Substitutions in a minibinder against V-type ATP synthase subunit F

The target was bacterial V-type ATP synthase subunit F.

Target sequence: MVEKIAVIGDKDSVLAFRSVGVEVFDATTASEAKALVRKLSQEQYAVVIIAENLAEQIPDVLEKVKTQSFPAIVPIPTTAESSGFGMKGIKNNVEKAIGIDIIFNKEDKQ

Starting binder sequence: SNPYAAFYEVLARLKDLPEISRDMLYQAIAWGYIAFRDKERRFGTPGLSDSLERFARERLADPDDPVIAEIFRRLKQ

Computed backbone of the complex, before any changes:
Amino acid sequence: MVEKIAVIGDKDSVLAFRSVGVEVFDATTASEAKALVRKLSQEQYAVVIIAENLAEQIPDVLEKVKTQSFPAIVPIPTTAESSGFGMKGIKNNVEKAIGIDIIFNKEDKQ
Amino acid sequence: SNPYAAFYEVLARLKDLPEISRDMLYQAIAWGYIAFRDKERRFGTPGLSDSLERFARERLADPDDPVIAEIFRRLKQ
């Protein structure tokens, strides 16, 4: 049974995930994130959560992982990305994620 | 039976952590939905994204927070 969940990101930004049963892997550069994604994709992880700023820099590695049933790759903002103000900031960040999905469905046209 | 059951529990626990922003939770829900739809489409595993949506609406949404409903309204266009 594939049950494990990992998070890849700047340690200080993602450390709280350890308290909810997520294995934390420190990465601050695209090179580090790429190596970790390749390594973890060969292990028994159901989900690999990754800082959105790193995910944006390694689309080729992430696309390759899509050819496998596991893991599912879930980008998230970290403290560097999530410093919006109140409800407006939260809504703007969600609208960016939704907009990115639309772009992925039309990726070759932009 | 659900290979992603641990992820749902992580989301529920993240909701209650003061260190985790609402923005981070909302983004994890939105991207999780997108990722699960991709797995459904590529590998024929029906119901993954619908299951996550139901969980988010039922277990993660607060009564005075319309953002989760708006996420799914937009993702399902």

All structures and outcomes here were predicted by a model, and none came from an experiment.

The first mutant carried Q27S in the binder's second helix, where the glutamine had rested against target P77. Predicted affinity increased, and this mutant became the reference. The serine kept P77, added target I76 and formed a hydrogen bond to the backbone of target P75. A short polar side chain probably fitted closer to this stretch of the target than the longer glutamine could.

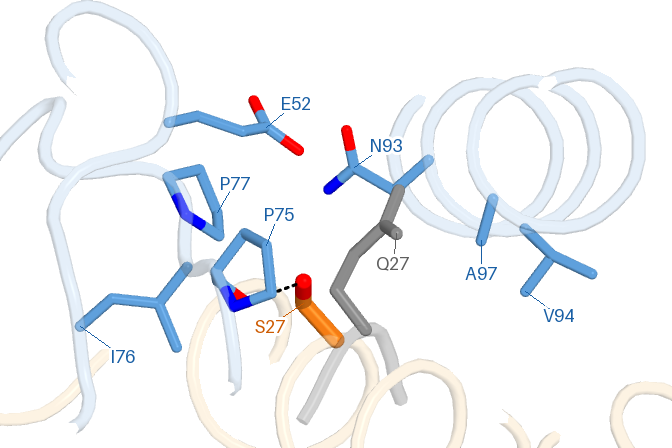
Q27S near target P75, I76 and P77, with the old side chain gray, the new one orange and target residues blue. In every panel, a dashed line is a polar contact in that particular model; only those that persist from model to model count as bonds in the text.

R13M and A28V were tried together. Binder R13, in the first helix, had touched target V20 and hydrogen-bonded to the S19 backbone, while A28 only grazed target V74 and I76. Computed binding stayed about level, so the reference was kept. Methionine held V20 without the hydrogen bond, and valine reached little further than alanine, suggesting that the bond to S19 was dispensable.

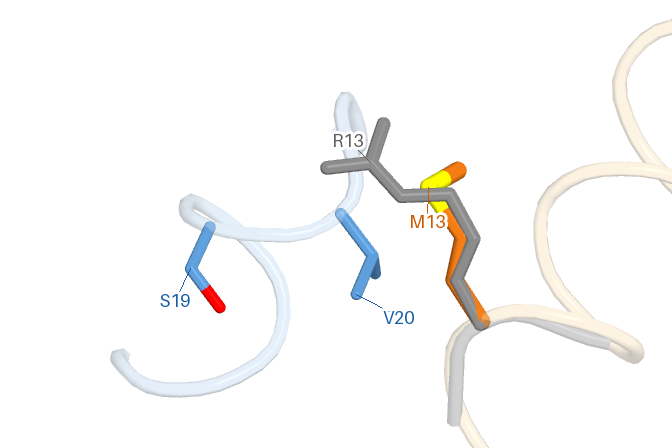
R13M beside target S19 and V20.

The next mutant combined D23E and M24T in the second helix. D23 had skimmed target P77, S82, G89 and N93, and M24 had lain against target P77 and T78. The pair ranked about even with the reference. Glutamate reached P77 and N93 and hydrogen-bonded to S82, while threonine met I76 and bonded to the P77 backbone. These added polar contacts may only have repaid the cost of shedding water.

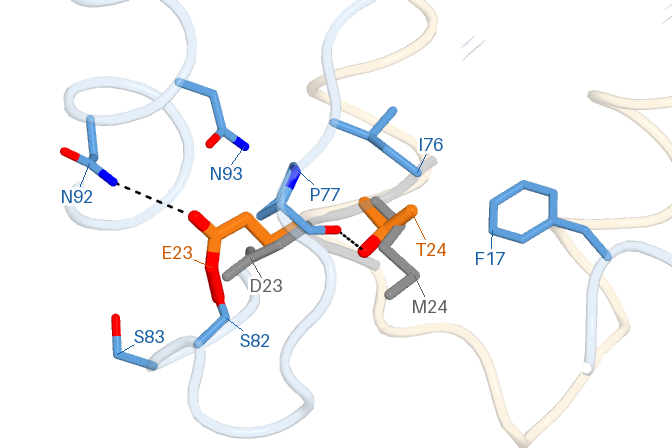
D23E and M24T among target I76, P77, S82 and N93.

Y4L and V10L altered the binder's N-terminal loop and first helix. Y4 had covered target A46, V47 and F70, and V10 had touched target V22. Predicted affinity decreased sharply. L4 retained only A46, whereas L10 spread over I5, V20 and V22. Losing the broad aromatic ring could explain the drop, as could crowding by the larger residue at position 10; this mutant did not separate the two.

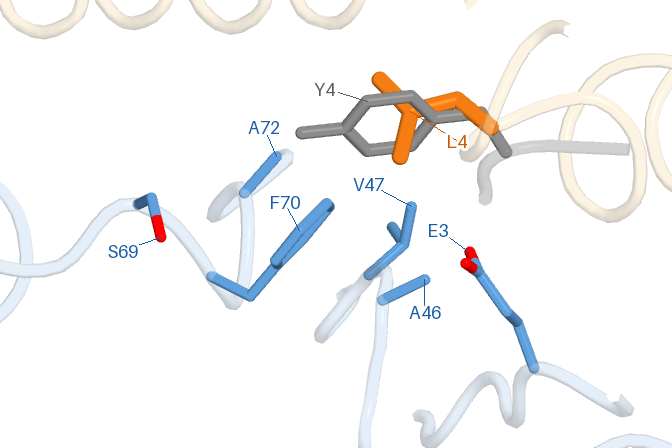
Y4L near target A46, V47 and F70.

F43L replaced a phenylalanine in the second helix that had spanned target T67, Q68 and S69. Computed binding went down. Leucine reached only S69. Although it was still hydrophobic, it probably lacked the wide, flat face needed to cover the place where this target helix turned into a loop.

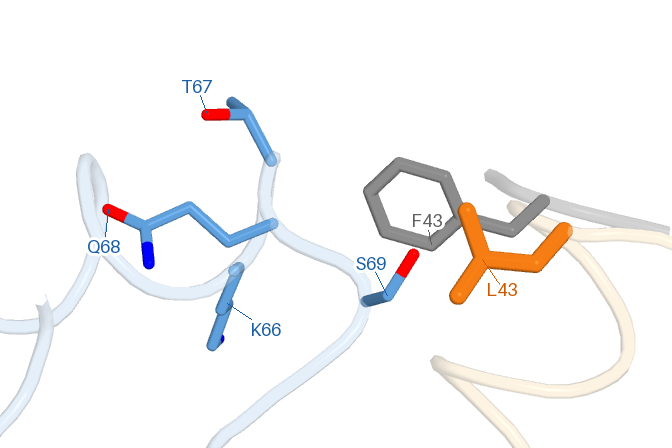
F43L beside target T67, Q68 and S69.

A6P changed an alanine early in the first helix that had contacted target E3 and I5. The ranking hardly moved. Proline kept I5, and was probably tolerated because the first turn of a helix has little need for the backbone NH that proline lacks. Elsewhere, the salt bridge from binder R42 to target E63 disappeared at no evident cost.

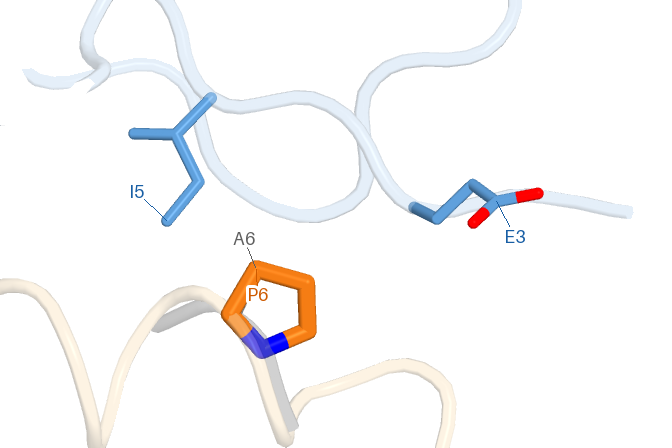
A6P next to target E3 and I5.

E19F and L75D came as a pair. Binder E19, in the loop after the first helix, had touched target A16, and L75, in the fourth helix, had leaned on target I98. This mutant ranked lower. Neither new residue held a lasting contact with the target. Putting a charge in place of a leucine that faced isoleucine may have been costly, but so may leaving a phenylalanine without a partner.

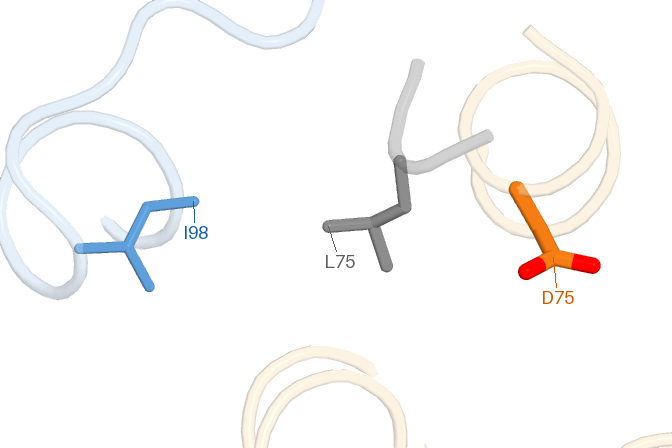
L75D with target I98.

G32Y and R74Y placed tyrosines in the second and fourth helices. G32 had scarcely reached target V74, while binder R74 had touched target V94 and formed a salt bridge with E95. Computed binding went down steeply. Y32 met target V74, and Y74 kept V94 without the salt bridge. A large ring where glycine had left little room may have strained the fit, though neither substitution was tested alone.

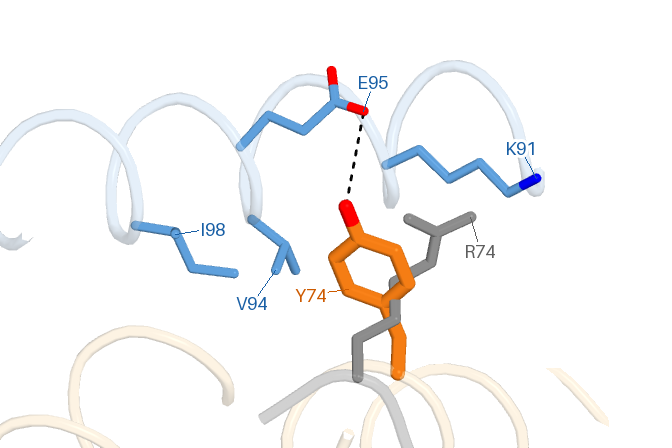
R74Y near target V94, E95 and I98.

M24L was paired with D38E, both in the second helix. M24 had contacted target P77 and T78, and D38 had brushed target K66. Predicted affinity was essentially unchanged. Leucine turned to target F17 and I76, apparently trading one patch for a comparable one. The longer acid at position 38 found no regular partner, despite the nearby lysine.

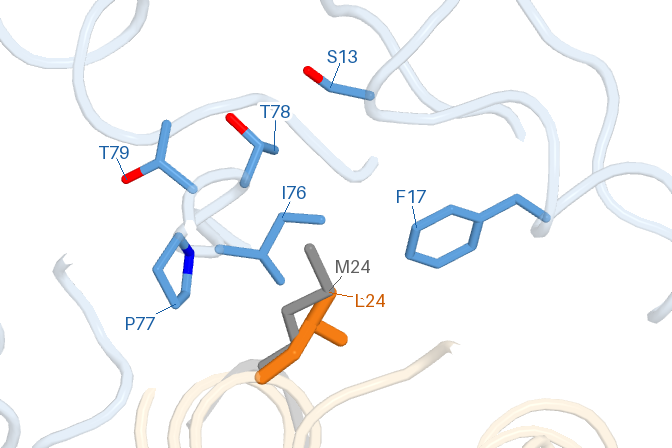
M24L among target F17, I76, P77 and T78.

A6K and R22F followed. Binder A6 had sat against target E3 and I5, and R22, in the second helix, against target F85. The mutant ranked alongside the reference. Lysine kept I5 and reached G21, hydrogen-bonding to its backbone, while F22 lost touch with the target. Either a gain offset a loss, or both positions mattered little.

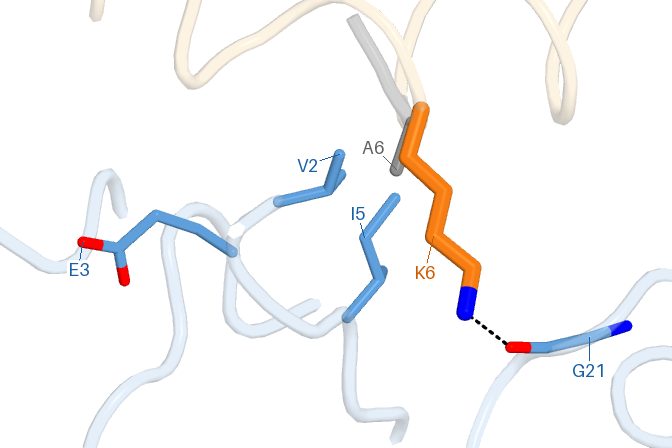
A6K near target E3, I5 and G21.

M24I was tested alone, replacing the methionine that lay on target P77 and T78. Computed binding held steady. Isoleucine kept P77 and exchanged T78 for I76. With threonine and leucine also accepted in paired mutants, this position appeared undemanding about side-chain shape.

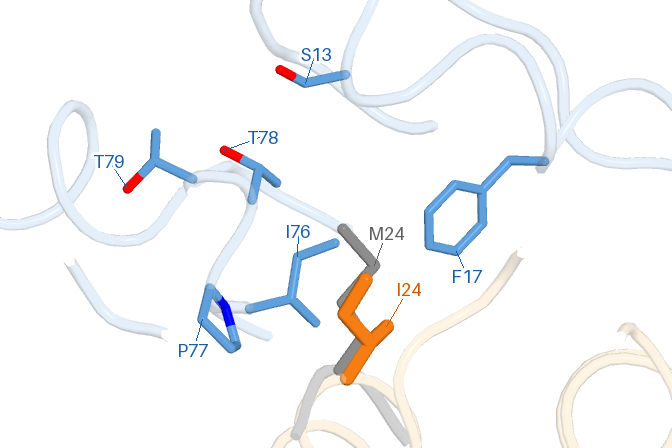
M24I beside target I76, P77 and T78.

S1G and V10Q were introduced together. S1, at the binder's N-terminus, had made no persistent target contact, and V10 had rested on target V22. The mutant ranked far lower. G1 also stayed clear of the target, and Q10 touched V20 in place of V22. The likelier cause was a polar amide among nonpolar side chains. Since the mutant containing V10L had also fallen heavily, size may have mattered as well, although neither substitution at position 10 was isolated.

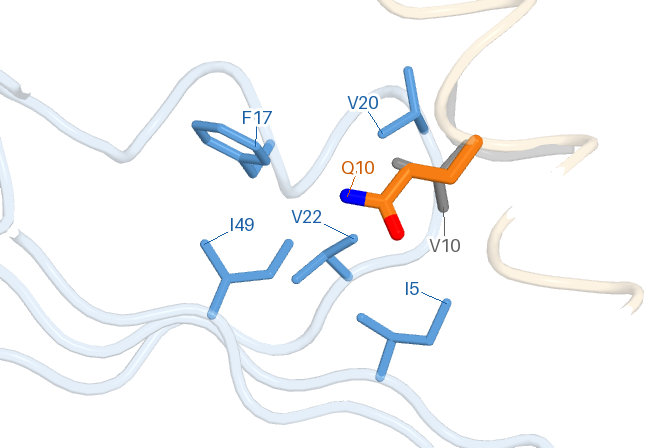
V10Q among target I5, V20 and V22.

M24L returned, this time with P66D in the fourth helix. M24 had touched target P77 and T78, whereas P66 had been out of regular contact. No real change in predicted affinity followed. Leucine again moved to F17 and I76, and D66 remained away from the target, consistent with both positions being permissive.

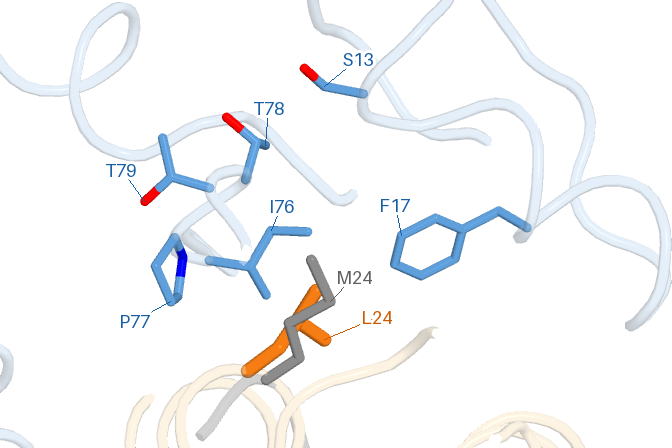
M24L with target F17, I76, P77 and T78.

D23S removed a negative charge that had only lightly touched target P77, S82, G89 and N93. Computed binding stayed much the same. Serine hydrogen-bonded to the S82 backbone and to N93. As with glutamate here, new bonds brought no advantage, perhaps because water could satisfy these groups just as well.

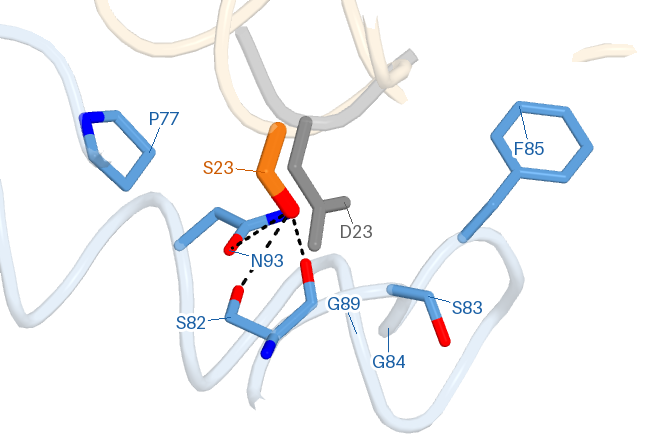
D23S near target S82 and N93.

R74I replaced the binder arginine that had contacted target V94 and paired with E95. The mutant ranked about the same as the reference. Isoleucine kept V94, and losing the salt bridge carried no apparent penalty. That made the same loss an unlikely explanation for the earlier G32Y and R74Y result, pointing instead to the bulk of one or both tyrosines.

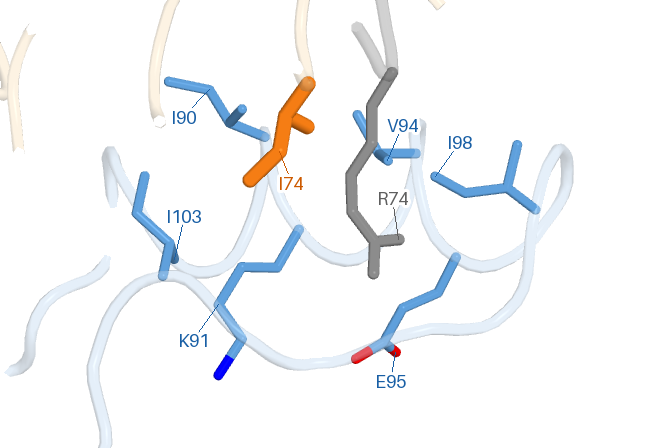
R74I beside target V94 and E95.

L14F enlarged a residue in the first helix that had lain against target F17. Predicted affinity barely shifted. Phenylalanine touched the same partner, so an aromatic pairing seemed to offer nothing beyond the nonpolar contact that leucine already supplied.

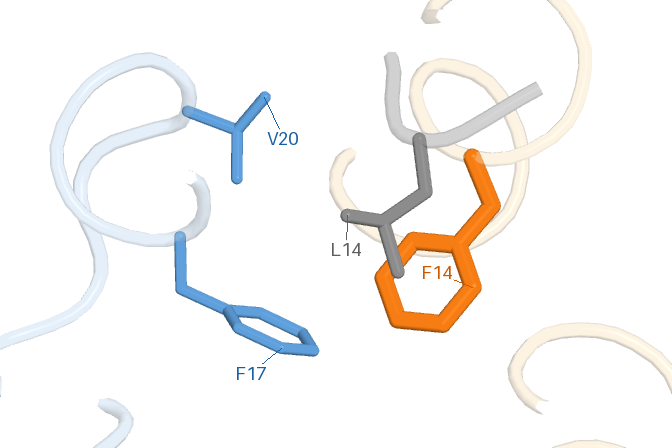
L14F next to target F17 and V20.

L14M was combined with W31N. L14 had touched target F17, and W31, in the second helix, had stretched across target V74, P75, A97 and I100. Computed binding went up, and this mutant became the reference, carrying both substitutions forward with Q27S. The binder settled into a somewhat different position. M14 still met F17, while N31 kept V74 and P75 and hydrogen-bonded to the P75 backbone, a bond that binder S27 gave up. A smaller polar residue may have let the helix seat better, but the flexible methionine could also have contributed, and neither was tried alone.

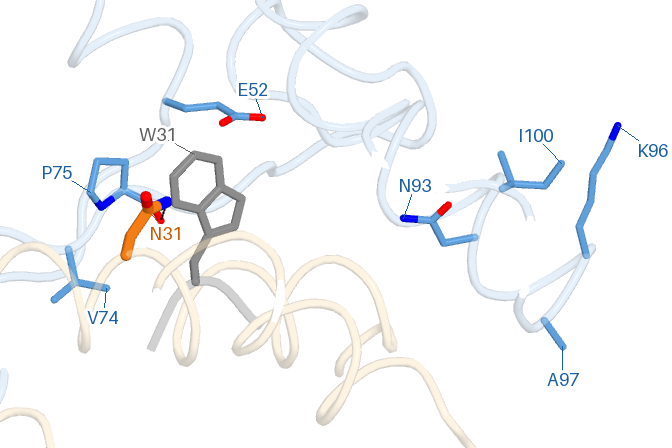
W31N among target V74, P75, A97 and I100.

L17Y and D38Q were made on the new reference. L17, in the loop after the first helix, had touched target A16, and D38 had just grazed target K66. The ranking was practically unchanged. The binder moved again, with Y17 contacting S19 and V20 and hydrogen-bonding to S19, and Q38 lying against K66. Binder R42 lost its hold on target E63 and K66, so gains and losses may have cancelled.

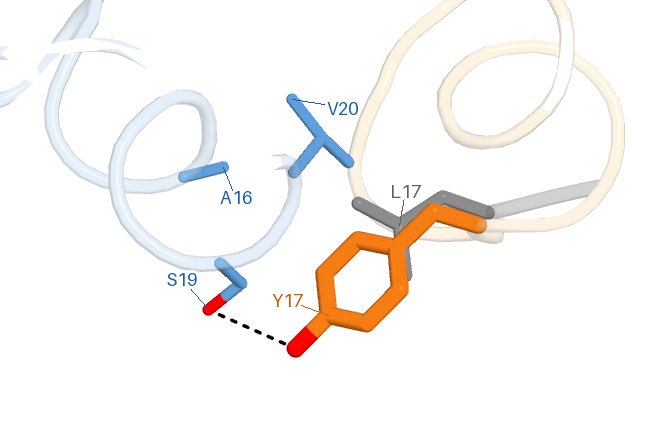
L17Y near target A16, S19 and V20.

E70R reversed a charge in the fourth helix, where the glutamate had sat close to the similarly charged target D101. Predicted affinity remained about where it was, and the reference stood. Arginine formed no stable contact with the target. The repulsion it removed had probably been weak and screened by water.

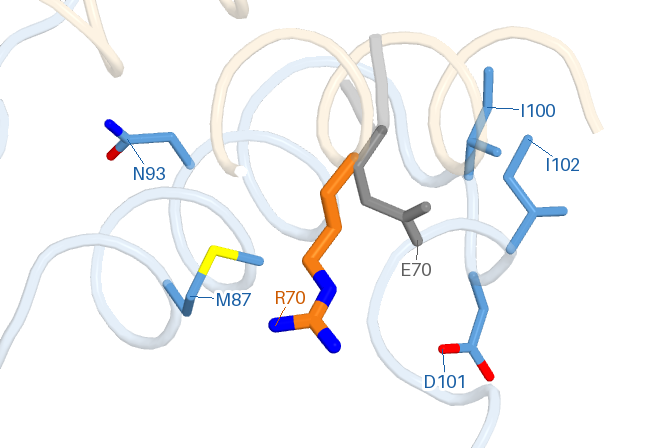
E70R with target I100, D101 and I102.

The best design overall carried L14M, Q27S and W31N. It ranked higher than the starting binder, and its interface was predicted with confidence.

Final binder sequence: SNPYAAFYEVLARMKDLPEISRDMLYSAIANGYIAFRDKERRFGTPGLSDSLERFARERLADPDDPVIAEIFRRLKQ

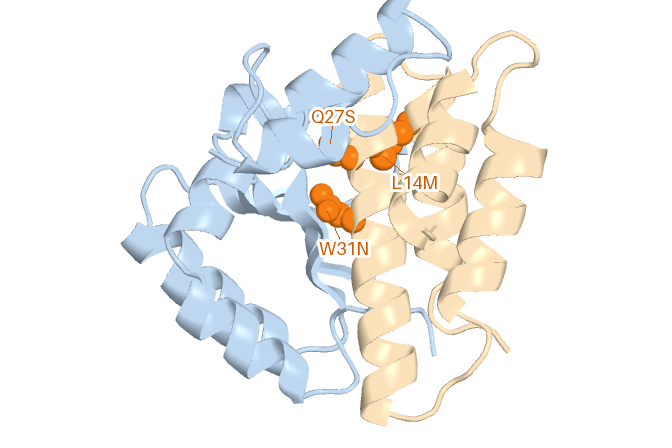
The whole final complex, with the target pale blue, the binder pale orange and side chains that differ from the start as orange spheres.

The predictions favored small polar residues at binder positions 27 and 31, facing target V74 through P77, with a hydrogen bond to the P75 backbone. The evidence was direct for S27, while N31 shared its gain with M14. They also favored an aromatic residue at position 43 over target T67 through S69 and, from paired substitutions only, tyrosine at position 4 over A46, V47 and F70 and a compact valine at position 10 against V22. Leucine, phenylalanine and methionine all met target F17 from position 14. Binder F7, F36 and K39 also held the interface, the first two through nonpolar contacts and K39 through bonds to the Q68 and P71 backbone, but were never varied.

Positions 6, 23, 24, 38 and 70 tolerated change, and extra hydrogen bonds or altered charges there did not raise predicted affinity. The predictions argued against leucine at position 43 and, less specifically, against the pairs that trimmed Y4, enlarged V10 or made it polar, put tyrosines at positions 32 and 74, or combined phenylalanine at 19 with an acid at 75.